Substitutions in a nanobody against a Mesorhizobium DUF6894 protein

A lone tryptophan sits in a loop of the binding site on the target, a DUF6894 domain-containing protein from an unclassified Mesorhizobium. The site also takes in a heavily charged helix and neighbouring strands. All structures and binding effects described here are computed, and none has been measured.

Target sequence: MPRYFFDFHNDGEESTDDEGSEWESQQDAIDEAVRALVEITRELLPGTQQKELALRVFDDARGPVATATIRFEVTT

Starting nanobody: QVQLVESGGGLVRTGGSLRLSCAASGSIISNNIVKWYRQAPGLQREWIATILPGGLIIYASSVEGRFTGSRENEETVYLYLNNLEPEDTAVYYCEVYDRETGVYYWGQGTQVTVSS

Every substitution is in the binder, either in its framework or in its binding loops, CDR1 to CDR3. Numbering runs sequentially along each chain and follows no antibody scheme. Each mutant is built on and compared with the current lead, the best design so far, which at first is the starting nanobody.

Can you tell me plainly whether G54N helps or harms binding?

Result: It harms predicted binding. Binder G54 in CDR2 only grazes target D17, E19, G20 and S21, and with asparagine the binder cannot be placed reliably. The loop may need glycine's small size or backbone freedom.

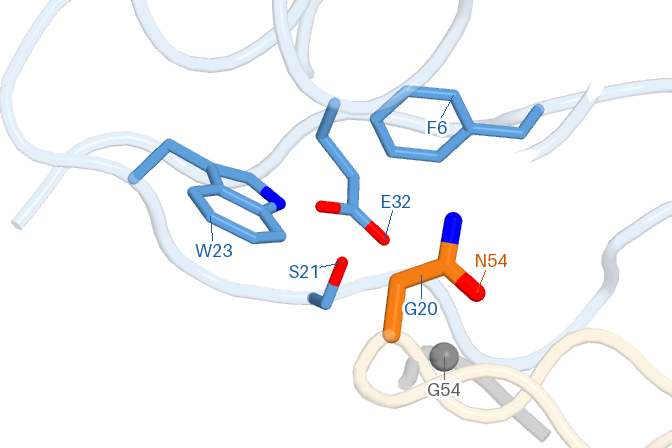
G54N, with the old residue in gray, the new in orange, and target F6, G20, S21, W23 and E32 in blue. In every panel, a dashed line is a polar contact in that particular model; a bond that most other predictions lack is treated as absent in the text.

Would the K35E mutant bind more weakly than the current lead, or more strongly?

Result: More weakly, by prediction. Binder K35 in CDR1 forms salt bridges with target E39 and E43 and a hydrogen bond to the E39 backbone. Glutamate yields no dependable pose, plausibly because it faces those acids with a negative charge.

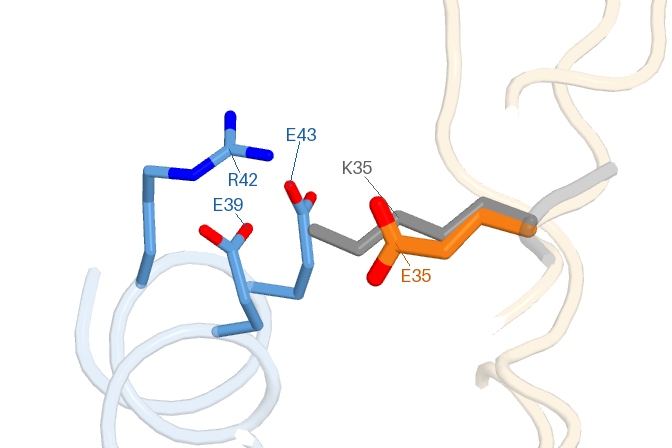
K35E beside target E39, R42 and E43.

If we swap in K35D, does the binder hold on any differently?

Result: Yes, it is predicted to lose hold. The shorter acid also leaves the pose uncertain. Target R42 is nearby, yet the lysine's pairing with target E39 and E43 seems to matter more than any attraction an acid could find there.

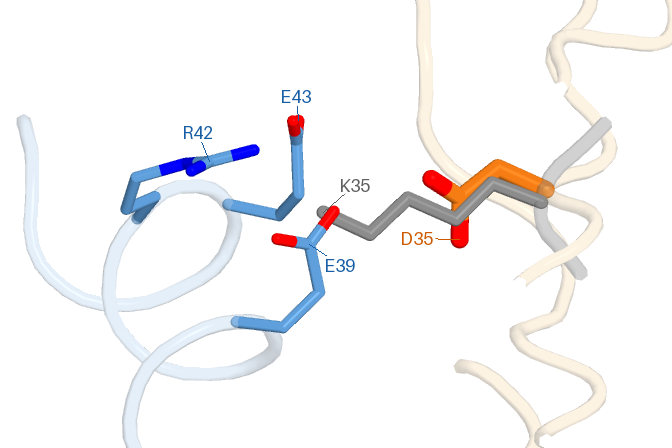
K35D beside target E39, R42 and E43.

Could you tell me whether V103Q loses or gains affinity?

Result: Neither gain nor loss is predicted, so it is not kept. Neither valine nor glutamine makes lasting contact with the target from this CDR3 position, which probably explains the indifference.

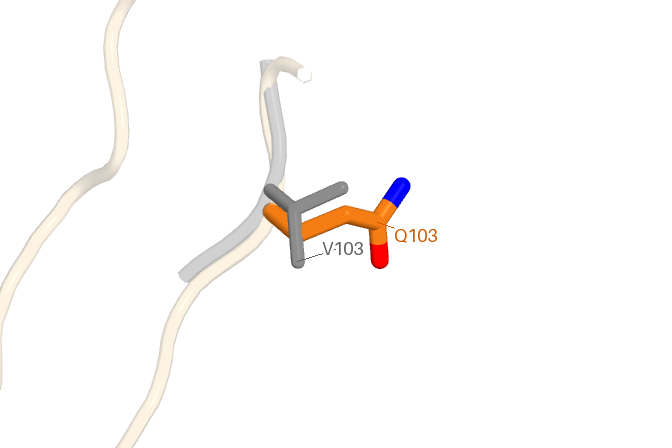
V103Q, with no target residue near enough to draw.

Consider I58L. Does it raise, lower or preserve binding?

Result: It preserves modelled binding, and the current lead stands. Leucine rests against target F8 and I40, just as isoleucine does from this CDR2 position. That hydrophobic patch appears to accept either shape.

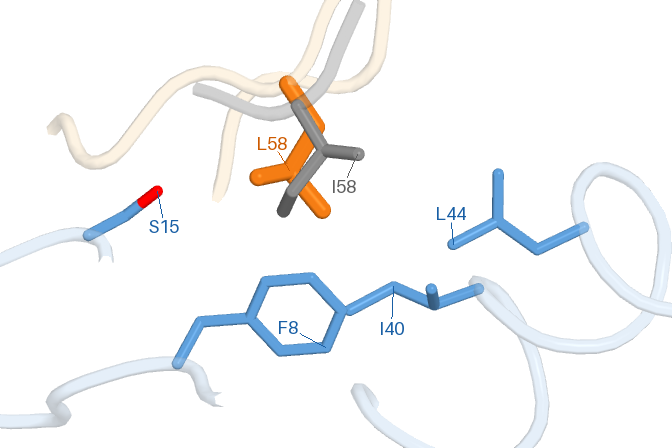
I58L among target F8, S15, I40 and L44.

Put plainly, does Y97F help or harm?

Result: Neither, really, in the prediction, and tyrosine stays. Binder Y97 in CDR3 brushes target R35, while phenylalanine brushes target E39. With such light contact, the hydroxyl seems to contribute little.

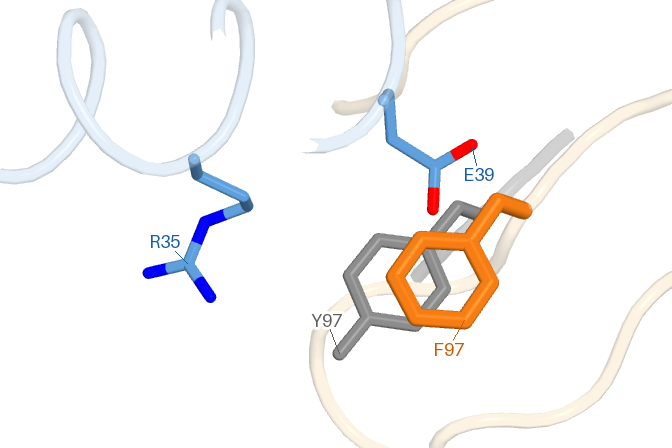
Y97F near target R35 and E39.

Would P53A bind more weakly than the current lead, or more strongly?

Result: Probably neither; the two are computed to be roughly equal, and alanine is not adopted. Binder P53 in CDR2 skims target W23 and E32. Alanine settles against W23, but a single methyl group may bury too little of the ring to matter.

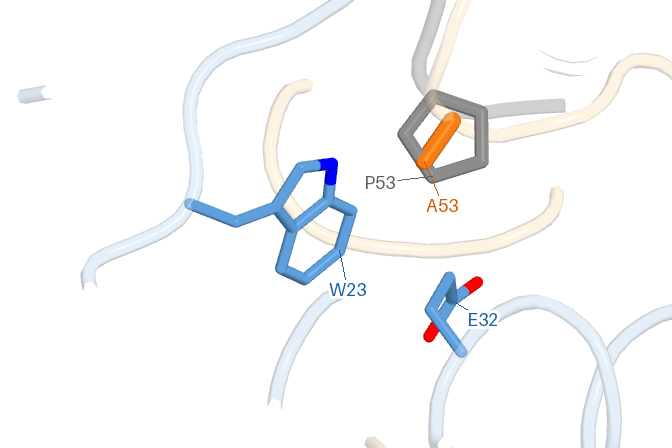
P53A next to target W23 and E32.

If we swap in Y104K, does the grip change?

Result: Not really; predicted binding is as before, and the current lead stands. Binder Y104 in CDR3 lies against target E39 and hydrogen bonds to it. Lysine makes a salt bridge instead but brings its charge near target R42, so attraction and repulsion may cancel.

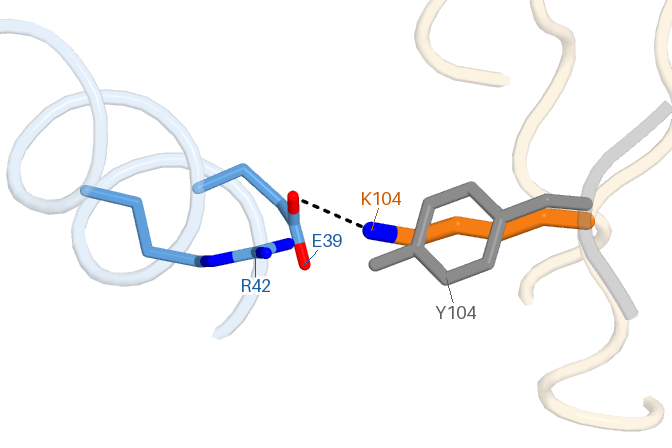
Y104K with target E39 and R42.

Would you tell me whether P53V loses or gains affinity?

Result: It gains predicted affinity and becomes the current lead. Valine presses against target W23, which proline hardly reaches. Alanine makes that contact without benefit, so valine's larger, branched side chain probably covers the ring better. Binder R45 also ceases to sit near the like-charged target R42, but the same happens in neutral mutants such as I58L.

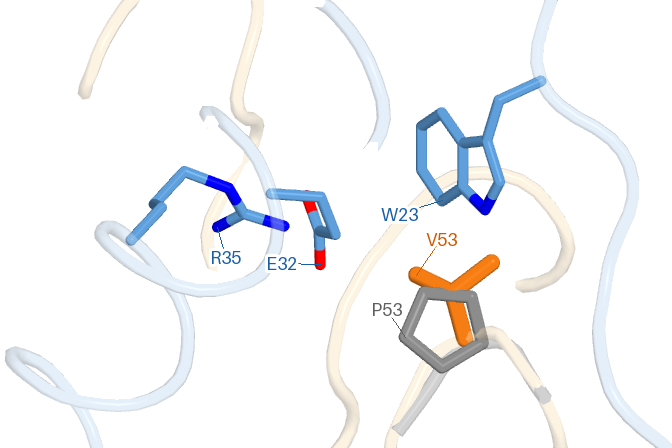
P53V next to target W23, E32 and R35.

Consider Y104R, on top of P53V. Does it raise, lower or preserve binding?

Result: It raises computed binding and is carried forward. Arginine replaces tyrosine's hydrogen bond to target E39 with a salt bridge and lies against target R42 despite their like charges. Binder L52 also gains contact with target I40. Arginine's flat guanidinium group may offer packing that lysine cannot, although lysine was tried without P53V.

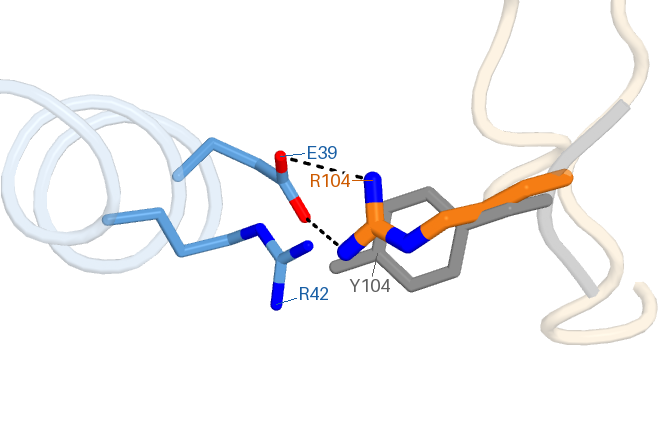
Y104R with target E39 and R42.

In plain terms, does G54R help or harm?

Result: It harms predicted binding greatly. Where glycine only skirts the target loop, arginine lies on target W23 and the binder shifts. Binder V53 loses W23, and binder I33 loses target A36. Together with G54N, this suggests that position 54 tolerates a side chain poorly.

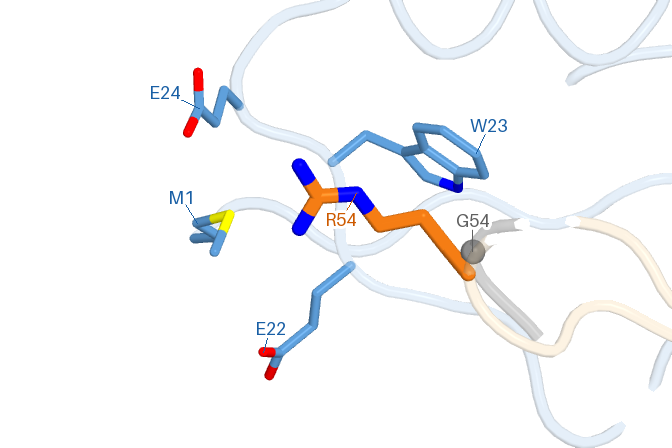
G54R, with the old binder laid onto the new pose, near target M1, E22, W23 and E24.

Would Y97R bind more weakly than the current lead, or more strongly?

Result: More weakly, the model suggests. In the current lead, binder Y97 rests on target E39. Arginine forms a salt bridge there, but it sits close to target R42, and binder R104 loses its own bridge to E39. The two binder arginines seem to compete for one acid.

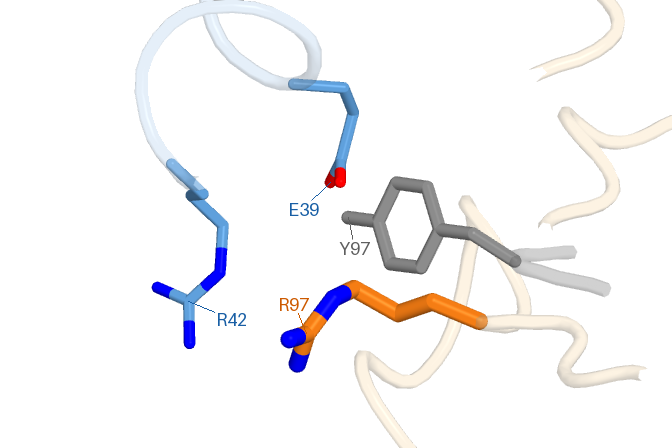
Y97R facing target E39 and R42.

If we swap in R99S, does the binder hold on any differently?

Result: Yes, its predicted hold weakens. Binder R99 in CDR3 lies along target W23 and R35 and forms a salt bridge with target E32. Serine keeps only the R35 contact, presumably because it lacks the reach and charge for the others.

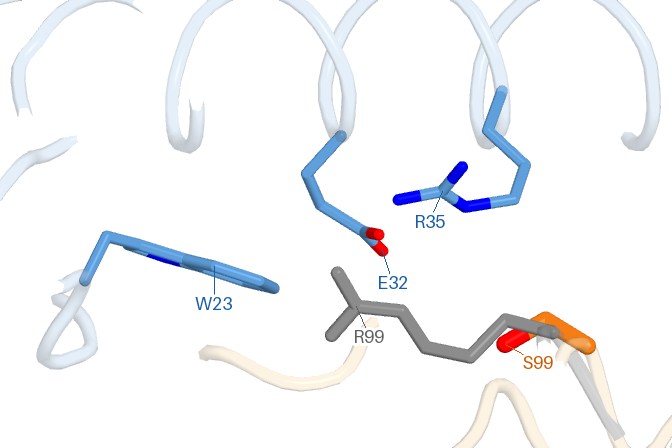
R99S near target W23, E32 and R35.

May I ask whether L56N loses or gains affinity?

Result: Neither, as computed, so leucine stays. Binder L56 in CDR2 touches target F8 and S15. In a shifted pose, asparagine meets target F6, G20 and S21 and hydrogen bonds to D17 and S21. Losses elsewhere may offset this: binder Y37 gives up its hydrogen bond to target E43, and binder V53 leaves target W23.

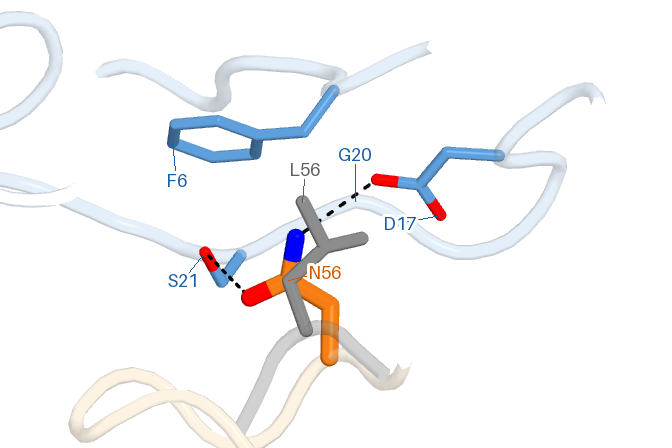
L56N, with the old binder laid onto the new pose, near target F6, D17, G20 and S21.

Consider L52M. Does it raise, lower or preserve binding?

Result: It lowers predicted binding. Binder L52 in CDR2 contacts target I40, whereas methionine lies against target E32 and A36. Binder L56 loses target F8, and binder R99 loses target W23. The longer side chain may unsettle its neighbours by more than a new salt bridge from binder E95 to target R42 can repay.

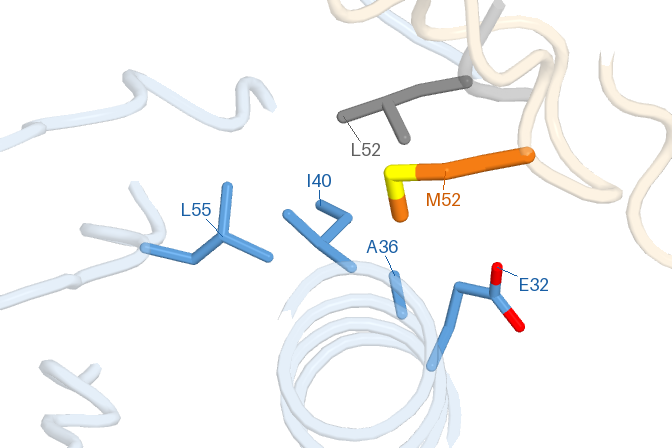
L52M among target E32, A36, I40 and L55.

Simply put, does I33Y help or harm?

Result: It harms modelled binding severely. Binder I33 in CDR1 fits against target A36 and E39. Tyrosine keeps both contacts and adds hydrogen bonds to target E32 and the A36 backbone, but binder K35 loses its bond to the target E39 backbone, and binder L56 leaves target F8. The ring is probably too bulky this close to the helix, though the contacts alone do not explain so large a drop.

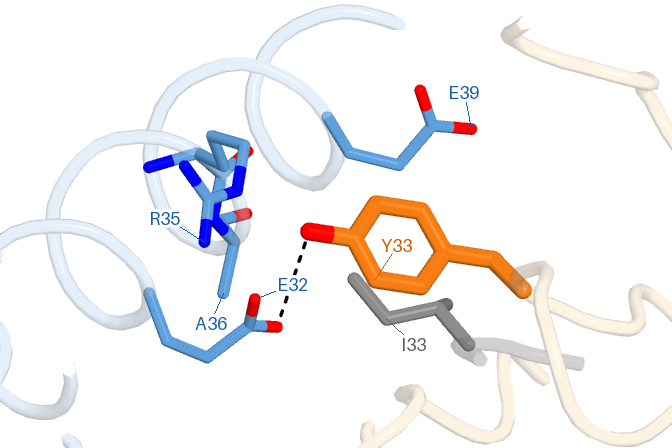
I33Y against target E32, R35, A36 and E39.

Would L56F bind more weakly than the current lead, or more strongly?

Result: More strongly, by prediction, and it is kept. Phenylalanine retains leucine's contacts with target F8 and S15 and extends to F6, T16 and D17. A broad ring plausibly suits this partly aromatic strand surface. Elsewhere, binder I33 gains target R35, binder L52 moves from target I40 to A36, and binder R99 leaves target W23.

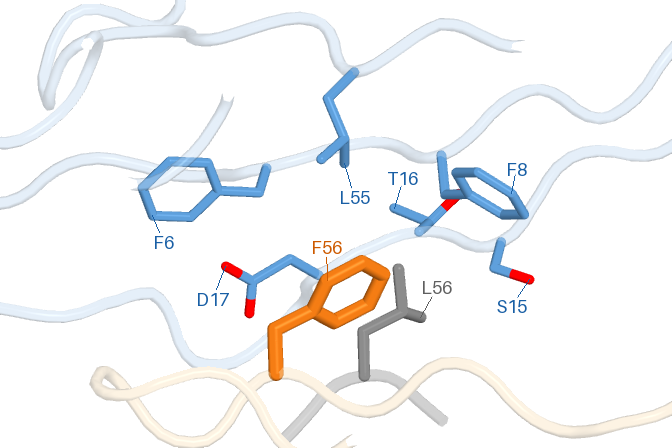
L56F among target F6, F8, S15, T16, D17 and L55.

The best design overall is P53V+L56F+Y104R. It is predicted to bind far better than the starting nanobody, with moderate confidence in the modelled interface.

Final sequence: QVQLVESGGGLVRTGGSLRLSCAASGSIISNNIVKWYRQAPGLQREWIATILVGGFIIYASSVEGRFTGSRENEETVYLYLNNLEPEDTAVYYCEVYDRETGVRYWGQGTQVTVSS

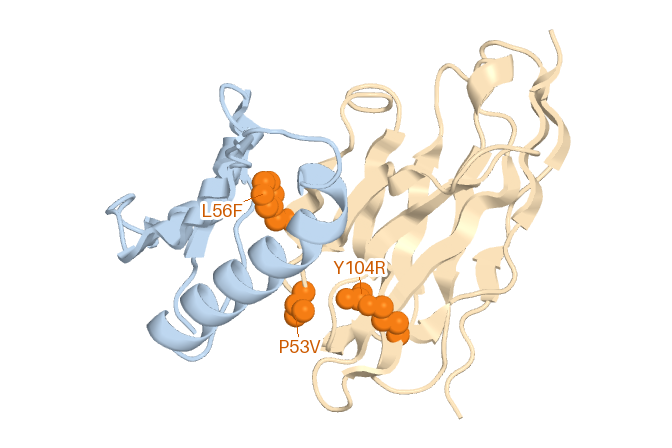
The final complex, with the target in pale blue, the binder in pale orange and the side chains of P53V+L56F+Y104R as orange spheres.

What does this target want from a binder? Along its helix, the predictions favor well-placed positive charge: binder K35 against target E39 and E43, and binder R104 against E39, supported by framework Y37 and W47 at E43. They favor aliphatic I33 and L52 on the binder opposite target A36, an uncharged ring at binder position 97, and arginine over serine at 99.

Toward the loop and strands, they favor hydrophobic cover from the binder's CDR2: valine at 53 on target W23, phenylalanine at 56 on target F6 and F8, and isoleucine or leucine at 58 on target F8 and I40. On the binder, they argue against acids at 35, replacing glycine at 54, a bulky ring at 33, methionine at 52, and an arginine at 97 alongside R104. A new hydrogen bond or salt bridge appears to be worth little here when it displaces contacts already in place.